The target is UPF0147 protein PF0239 from Pyrococcus furiosus.

Target sequence: MIVEVVVMTNIEERINQIIQVLREQVVQDTAVPRNIRRAAEQAIEALQNKEKEPAVRAADAIAILEEISEDPNMPLHTRTIIWEVLGALEQIK

Starting antibody Fv, with heavy and light chains each numbered sequentially: VH: QVQLVQSGAEVKKPGASVKVSCKAFGYTSTNYAIHWVRQAPGQGLEWVGWIYMNKDLTNYAQKFQGRVTMTRDTSISTAYMELSRLRSDDTAVYYCARQGLRYRNRFIWGQGTMVTVSS VL: DIQMTQSPSSVSASVGDRVTIACRASESSIPLLNWYQQRPGKAPQLLIYADSNLQSGVPSRFSGSGSGTDFTLTINSLQPEDFATYYCQQDPGGVLTFGGGTKLEIK

Co-folded model of the target and the binder:
């Protein structure tokens, strides 16, 4: 019981960390193209959908972010953030 | 099974350039980066930079900016690192390491290429 | 820039011992942490990926733990083949960042 509760708490903390990175480093960065900022907002909304299991929330967010991951107009630093976030999301099972 | 095979050892004089290759086998996607990492004798691991194989995007460590050029030939799944104006403290084993767009922690390393710079 | 500090820089231990190696990141980041083993004259070999996952083919006596900024590699029942240097690694912002290494000597 305690181990299972700690694991679920850690997963939600991890999701919140990912949300905060997306919000602060993508959504709020006006140098990032609007379509990419919008995709990050949609990914945040998917991750916050508590009606779904964390793995499902992560899969939904991955699908959204993969769509824009090859956008030629994405700044280099934003591209590495999106790749980093994608990598973190796939660890949520 | 994915494998990275690097070009053979090089001996160079100060002021010369060296170009090391890293060929990927057993993988057909270009959705990955090749990192270059070097290790001087008896020293730790030092990141040089990366190149993305799907498009010409590079990121170089500040220390090597202006001396390193990374290129790729996707038709033969090969990445290259060229280091110019060599000095004796560039003597090191140079490794390539593959990082996919997915499973980003599961790096695959080449065998290393010894580059010796001596007069 | 994130810096990785490994401790100890070297350790001597006997076969059968339990050895713990620490790695500390200067700040928390999204990337999870890897551990590598490097035997003399060889390329680094991935042991533990994403904090605690055992790489295929790595003996179960190796384990990784920790999160955030504090990470630990543990070797239970040390074997003679475990003589090597161990490195922790993250890739914040796409930059491969390594600890300074821990040289494990077996007595």
């Amino acid at each position: 019981m305690i181990v299972e509760v700690v694991v679920m708490t850690n997963i939600e903390e991890r999701i919140n960390q990912i949300i905060q990175v997306l919000r602060e480093q993508v959504v709020q960065d006006t140098a990032v193209p609007r379509n990419i900022r919008r995709a990050a907002e949609q990914a945040i909304e998917a991750l916050q959908n508590k009606e779904k299991e964390p793995a499902v929330r992560a899969a939904d967010a991955i699908a959204i972010l993969e769509e824009i991951s090859e956008d030629p107009n994405m700044p280099l630093h934003t591209r590495t953030i999106i790749w980093e976030v994608l990598g973190a999301l796939e660890q949520i099972k | 099974q994915v494998q990275l095979v690097q070009s053979g050892a090089e001996v160079k004089k100060p002021g010369a350039s060296v170009k090391v290759s890293c060929k990927a086998f057993g993988y057909t996607s270009t959705n990955y980066a090749i990192h270059w990492v070097r290790q001087a004798p008896g020293q730790g691991l030092e990141w040089v930079g990366w190149i993305y194989m799907n498009k010409d995007l590079t990121n170089y460590a500040q220390k090597f900016q202006g001396r390193v050029t990374m290129t790729r030939d996707t038709s033969i799944s090969t990445a290259y690192m060229e280091l110019s104006r060599l000095r004796s403290d560039d003597t090191a084993v140079y490794y390539c390491a593959r990082q996919g767009l997915r499973y980003r922690n599961r790096f695959i390393w080449g065998q290393g290429t010894m580059v010796t710079v001596s007069s | 820039d994130i810096q990785m500090t490994q401790s100890p820089s070297s350790v001597s231990a006997s076969v059968g011992d339990r050895v713990t190696i620490a790695c500390r990141a200067s700040e928390s980041s999204i990337p999870l942490l890897n551990w590598y083993q490097q035997r003399p004259g060889k390329a680094p070999q991935l042991l533990i990926y994403a904090d605690s996952n055992l790489q295929s083919g790595v003996p179960s006596r190796f384990s990784g733990s920790g999160s955030g900024t504090d990470f630990t590699l543990t070797i239970n029942s040390l074997q003679p083949e475990d003589f090597a240097t161990y490195y922790c690694q993250q890739d914040p912002g796409g930059v491969l960042t390594f600890g300074g290494g821990t040289k494990l000597e077996i007595k």

All structures and binding outcomes here are computed predictions, not measurements.

## Mutant 1: heavy 58

Q: Is changing heavy threonine 58 to methionine predicted to be deleterious to binding?

A: No, it is predicted to be neutral. Either side chain only grazes target Leu76, which may be why the swap matters little. The starting design remains the template, the best design so far, on which each mutant is built.

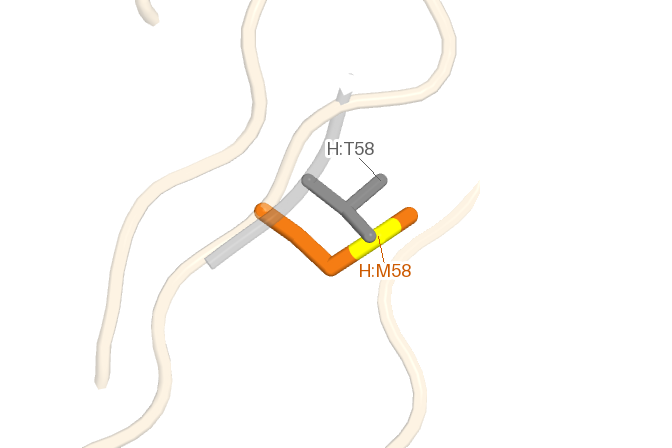
Heavy threonine 58 to methionine, with the old side chain gray and the new one orange; target residues, blue in other close-ups, are too distant to appear. The close-ups each come from a single predicted structure, whose polar contacts are dashed; a bond that most other predictions lack is treated as absent in the text.

## Mutant 2: light 32 and 50

Q: What is the predicted binding consequence of light leucine 32 to aspartate plus light alanine 50 to lysine?

A: Decline, and a steep one. In the template both residues rest against target Gln91, and light Leu32 also meets target Arg14. The mutant cannot be placed reliably on the target. Charges may suit this patch poorly, but neither change is tested alone, and neither is kept.

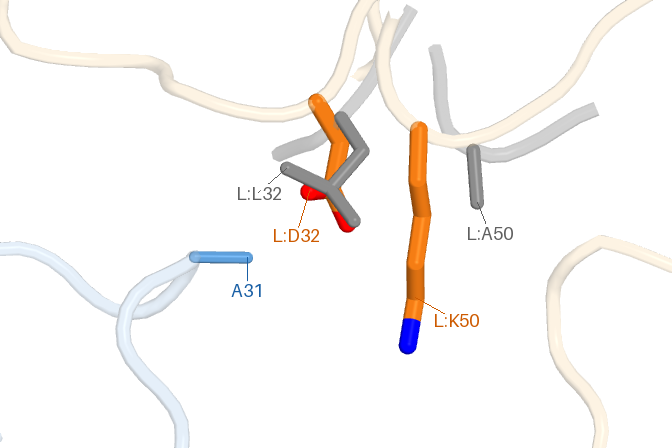
Light leucine 32 to aspartate and alanine 50 to lysine, with target Ala31 and the old binder overlaid on the new pose.

## Mutant 3: heavy 104

Q: Does heavy arginine 104 to glycine give better predicted affinity than the template has?

A: No, predicted affinity is about equal. The arginine, in CDR-H3, lies against target Trp83 and Gly87, which glycine only brushes. New contacts, including heavy Ala33 against target Trp83, may compensate. The template stands.

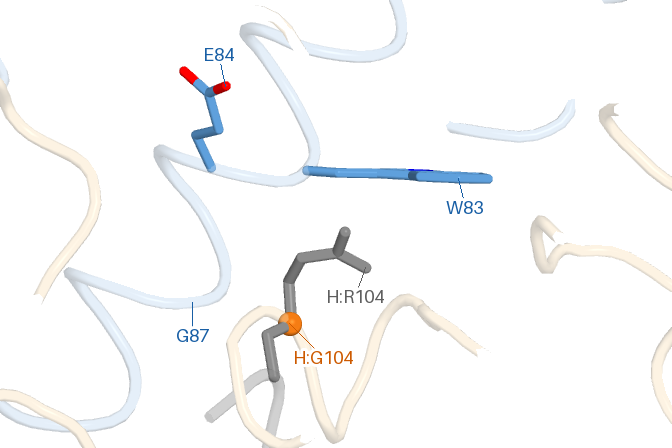
Heavy arginine 104 to glycine, with target Trp83, Glu84 and Gly87.

## Mutant 4: light 92

Q: What does light proline 92 to alanine do to modelled binding?

A: Essentially nothing. Both residues make only glancing contact with target Glu84, so this CDR-L3 position seems to contribute little directly. Proline stays.

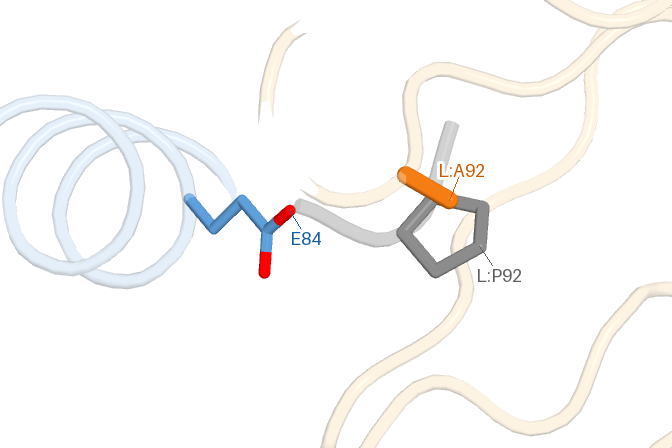
Light proline 92 to alanine, with target Glu84.

## Mutant 5: light 93

Q: Is the light glycine 93 to arginine mutant predicted to bind worse than the template?

A: No, they're comparable. Glycine hardly reaches target Thr80 and Glu84, whereas arginine makes a salt bridge and a backbone hydrogen bond to Glu84. However, heavy Tyr52 and Lys55 lose their hydrogen bonds to target Glu70, perhaps cancelling the gain. The template is unchanged.

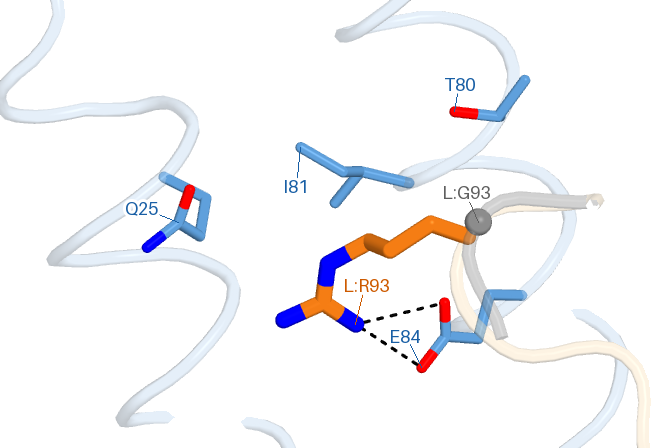
Light glycine 93 to arginine, with target Gln25, Thr80, Ile81 and Glu84.

## Mutant 6: light 30 and 93

Q: Would light isoleucine 30 to tyrosine plus light glycine 93 to leucine likely compromise the binder's hold?

A: Yes, the predicted hold is far weaker. Light Ile30, in CDR-L1, nestles among the target's helical residues Gln17, Ile18, Val21 and Glu84, and its backbone hydrogen-bonds to target Arg14. No dependable binding pose emerges for the mutant. Tyrosine may be too bulky here, though the leucine could also be responsible. Both are dropped.

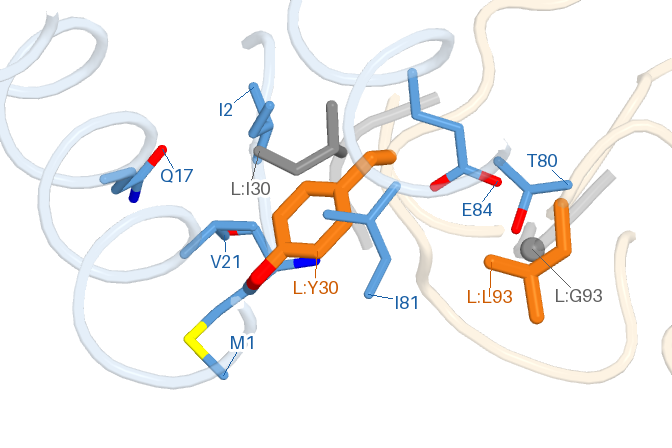
Light isoleucine 30 to tyrosine and glycine 93 to leucine, with target residues including Gln17, Val21, Ile81 and Glu84.

## Mutant 7: heavy 31

Q: Is heavy asparagine 31 to lysine deleterious to predicted binding?

A: No, it is predicted to be highly advantageous. The asparagine, in CDR-H1, scarcely reaches Glu70 in a target loop, while the longer lysine settles against it. Extra reach and a positive charge near an acid plausibly help, although no salt bridge appears and the contacts alone hardly explain so large a gain. This mutant becomes the template.

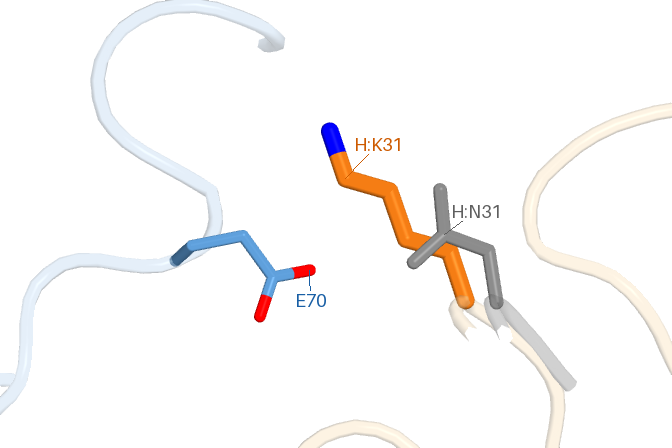
Heavy asparagine 31 to lysine, with target Glu70.

## Mutant 8: heavy 54 and 102

Q: What is the computed effect on binding of heavy asparagine 54 to glycine plus heavy arginine 102 to lysine?

A: Negligible. Glycine gives up a hydrogen bond to target Glu70. Lysine loses arginine's salt bridges with target Glu66 and Glu90 but still lies against Glu90. Its retained charge, or new hydrogen bonds elsewhere to target Gln17 and Gln91, may cushion the losses. Neither change is adopted.

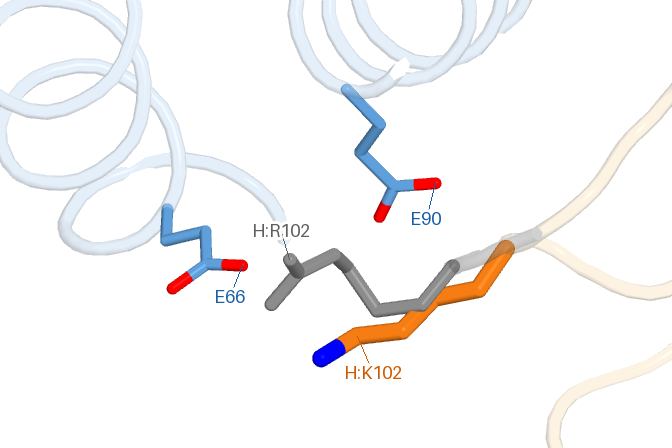
Heavy arginine 102 to lysine, with target Glu66 and Glu90.

## Mutant 9: heavy 31 and light 30

Q: Do heavy lysine 31 to tyrosine and light isoleucine 30 to tyrosine together give better predicted affinity than the template has?

A: No, predicted affinity is much poorer. The changes replace the lysine beside target Glu70 and the isoleucine against target Ile18 and Val21, and the binder's position becomes uncertain. Light Tyr30 is shared with mutant 6, which makes it a suspect without isolating it. The template stays.

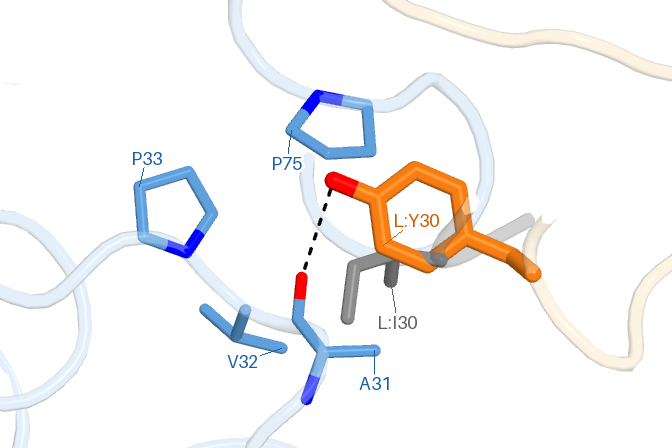
Light isoleucine 30 to tyrosine, with target Ala31, Val32, Pro33 and Pro75 and the old binder overlaid on the new pose.

## Mutant 10: light 93

Q: With heavy Lys31 in place, what does light glycine 93 to arginine do to binding?

A: Predicted binding is about unchanged. Glycine in this template already makes a backbone hydrogen bond to target Glu84. Arginine adds a salt bridge there and leans on target Ile81, but light Ile30 shifts from target Ile18 and Val21 toward Val85 and Ala88. The trade appears even, and the template is retained.

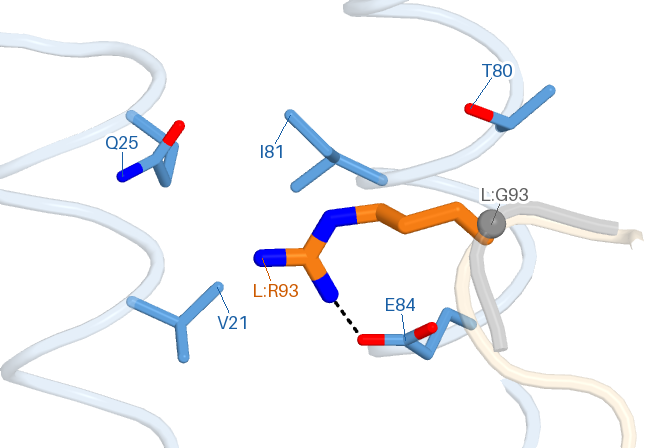
Light glycine 93 to arginine, with target Val21, Gln25, Thr80, Ile81 and Glu84.

## Mutant 11: light 50

Q: Is the light alanine 50 to serine mutant expected to bind worse than the template?

A: Yes, slightly worse. Serine, in CDR-L2, sits more snugly against target Gln91, but its hydroxyl finds no hydrogen bond with the target. Heavy Arg104 also loses its hydrogen bond to the backbone of target Trp83. Either could explain the small cost, and alanine stays.

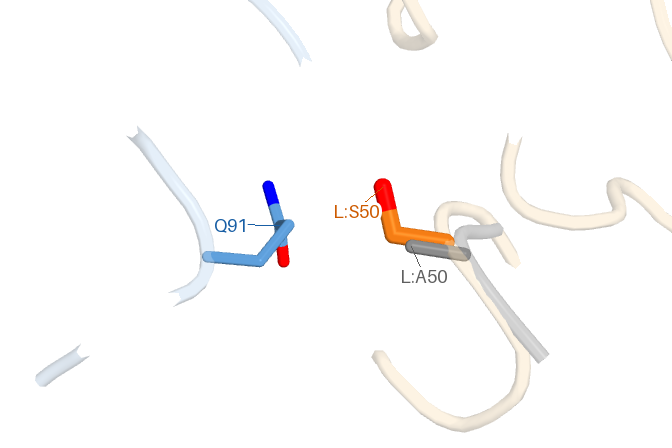
Light alanine 50 to serine, with target Gln91.

## Mutant 12: light 32

Q: Would light leucine 32 to tryptophan likely loosen the binder's hold?

A: Yes, the modelled hold is much looser. Leucine contacts target Gln91, and tryptophan reaches Arg14 and Ala88 as well. Yet nearby light Ile30 loses its backbone hydrogen bond to target Arg14 and its contact with Ile18, suggesting that the large ring disturbs the loop's fit. Leucine is kept.

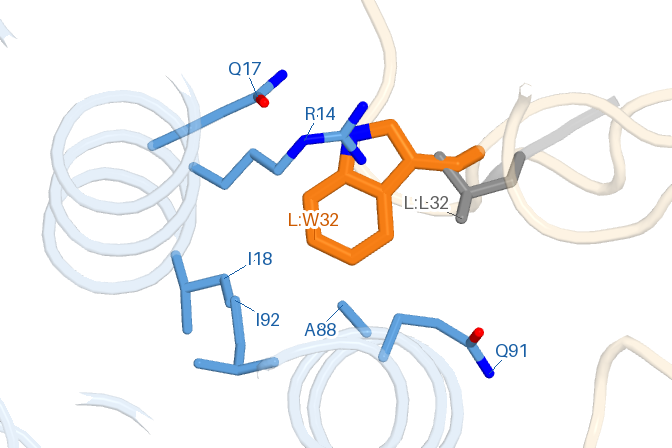
Light leucine 32 to tryptophan, with target residues including Arg14, Ile18, Ala88 and Gln91.

## Mutant 13: heavy 102

Q: Is heavy arginine 102 to glycine predicted to be deleterious to binding?

A: Yes, severely. Arginine forms salt bridges with target Glu66 and Glu90, and with glycine there is no trustworthy pose. Since lysine is tolerated in mutant 8 without those bridges, the need may simply be for a long, positive side chain. Arginine remains.

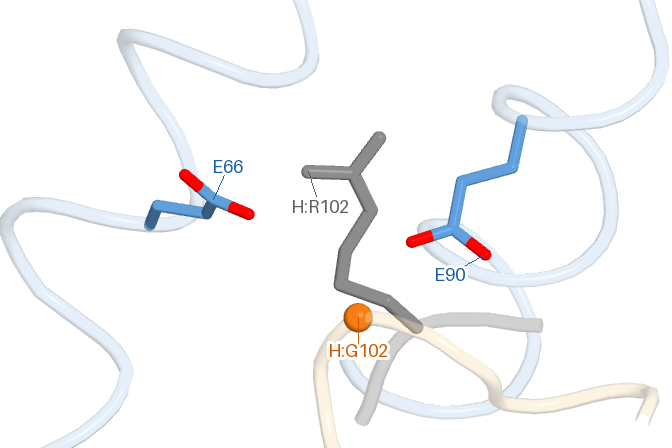
Heavy arginine 102 to glycine, with target Glu66 and Glu90.

## Mutant 14: heavy 54

Q: What is the predicted binding consequence of heavy asparagine 54 to arginine?

A: Decline, probably. Asparagine's hydrogen bond to target Glu70 gives way to a salt bridge, but heavy Lys55 loses its own salt bridge and hydrogen bond to that residue. The adjacent positive side chains in CDR-H2 may compete for one acid. The change is set aside.

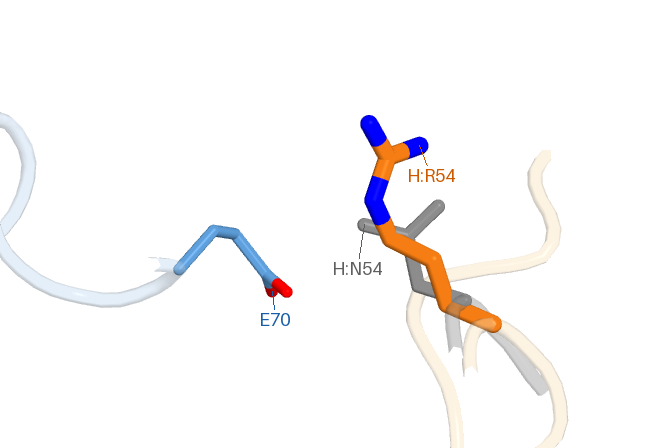
Heavy asparagine 54 to arginine, with target Glu70.

## Mutant 15: light 30

Q: Does light isoleucine 30 to aspartate give better computed affinity than the template has?

A: No, computed affinity is far poorer. Isoleucine covers target Ile18 and Val21, while the mutant has no convincing placement. A carboxylate is presumably costly to bury against those hydrophobic residues, and target Glu84 may repel it. Isoleucine stays.

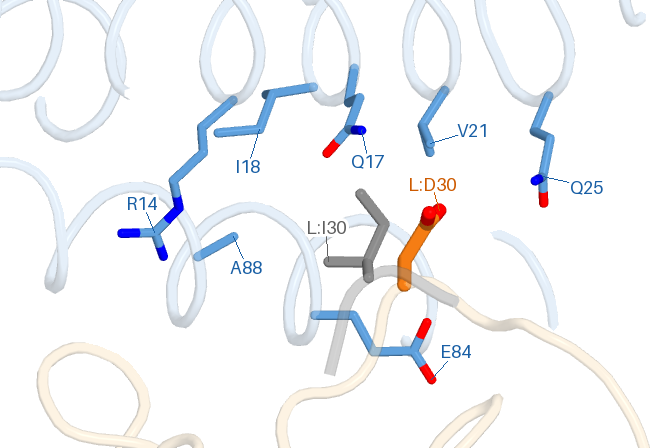
Light isoleucine 30 to aspartate, with target residues including Gln17, Ile18, Val21 and Glu84.

## Mutant 16: light 31

Q: What consequence does light proline 31 to alanine have for binding?

A: Predicted binding becomes stronger. Proline rests against target Glu84, whereas alanine makes a backbone hydrogen bond to it, probably through the amide hydrogen that proline lacks. Light Ile30 also gains contact with target Val85 and Ala88, and light Asn53 hydrogen-bonds to target Gln91. This mutant, which also carries heavy Lys31, becomes the template.

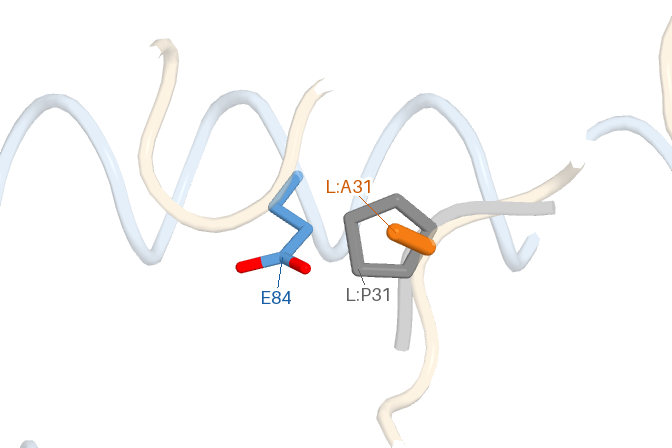
Light proline 31 to alanine, with target Glu84.

## Mutant 17: heavy 55 and light 93

Q: Is the mutant with heavy lysine 55 to aspartate and light glycine 93 to arginine predicted to bind worse than the template?

A: No, it's predicted to bind better. Heavy Lys55 pairs with target Glu70 but sits near the like-charged target Arg79. Aspartate reverses this, bridging to Arg79 while lying near Glu70. Light Arg93 trades glycine's backbone hydrogen bond to target Glu84 for a salt bridge, and touches target Ile81. That arginine is neutral on earlier templates, but neither change is tested alone on this one, so the credit goes to the pair. Both join the template.

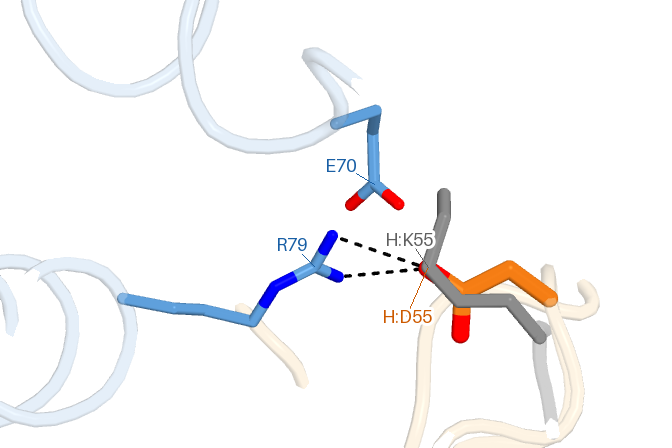
Heavy lysine 55 to aspartate, with target Glu70 and Arg79.

## Mutant 18: heavy 31 and 104

Q: Would heavy lysine 31 to phenylalanine plus heavy arginine 104 to tyrosine likely compromise the binder's hold?

A: Yes, the predicted hold weakens greatly. In the template, heavy Lys31 meets target Glu70, while heavy Arg104 lies along target Trp83, Leu86 and Gly87 and hydrogen-bonds to Trp83 and Glu90. The mutant's pose is too uncertain to read. Swapping positive charges for rigid rings may suit this acidic surface poorly, though the two effects cannot be separated. Neither change is kept.

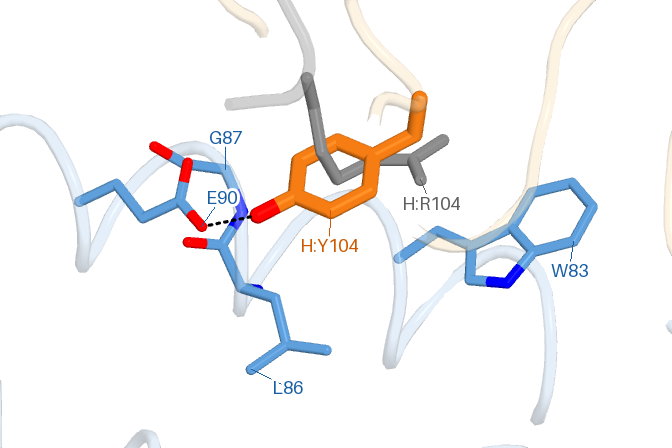
Heavy arginine 104 to tyrosine, with target Trp83, Leu86, Gly87 and Glu90.

## What the predictions favor

The best design is mutant 17, predicted to bind far better than the start. It carries heavy asparagine 31 to lysine, heavy lysine 55 to aspartate, light proline 31 to alanine and light glycine 93 to arginine.

Final sequence: VH: QVQLVQSGAEVKKPGASVKVSCKAFGYTSTKYAIHWVRQAPGQGLEWVGWIYMNDDLTNYAQKFQGRVTMTRDTSISTAYMELSRLRSDDTAVYYCARQGLRYRNRFIWGQGTMVTVSS VL: DIQMTQSPSSVSASVGDRVTIACRASESSIALLNWYQQRPGKAPQLLIYADSNLQSGVPSRFSGSGSGTDFTLTINSLQPEDFATYYCQQDPRGVLTFGGGTKLEIK

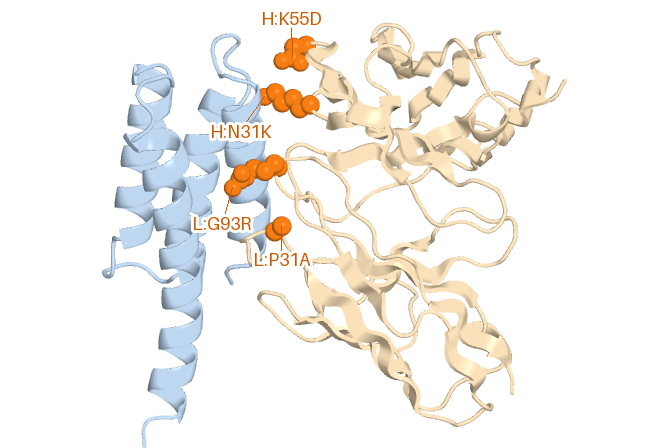
The final complex, with the target pale blue, the binder pale orange and side chains that differ from the start as orange spheres.

On the heavy chain, the predictions favor long, positive side chains facing the target's acids: Lys31 at target Glu70, and Arg102, or possibly lysine, near target Glu66 and Glu90. Heavy Trp50, Tyr52 and Leu57 cover the patch around target Leu76 and Trp83, although no mutant tests them. Heavy Asp55 and light Arg93 are favored together, pairing with target Arg79 and Glu84 respectively.

On the light chain, they favor medium-sized hydrophobic residues, with Ile30 against target Val21, Val85 and Ala88 and Leu32 against target Gln91. Between them, alanine at light 31 leaves the backbone free to bond to target Glu84. Alanine also has a slight edge over serine at light 50.

The predictions argue against aspartate at light 30, tryptophan at light 32, glycine at heavy 102 and probably arginine at heavy 54. Aromatic rings at light 30, heavy 31 and heavy 104 are suspect too, though they appear only in paired changes. An added contact is no guarantee of better predicted binding, especially when a neighbor loses its own.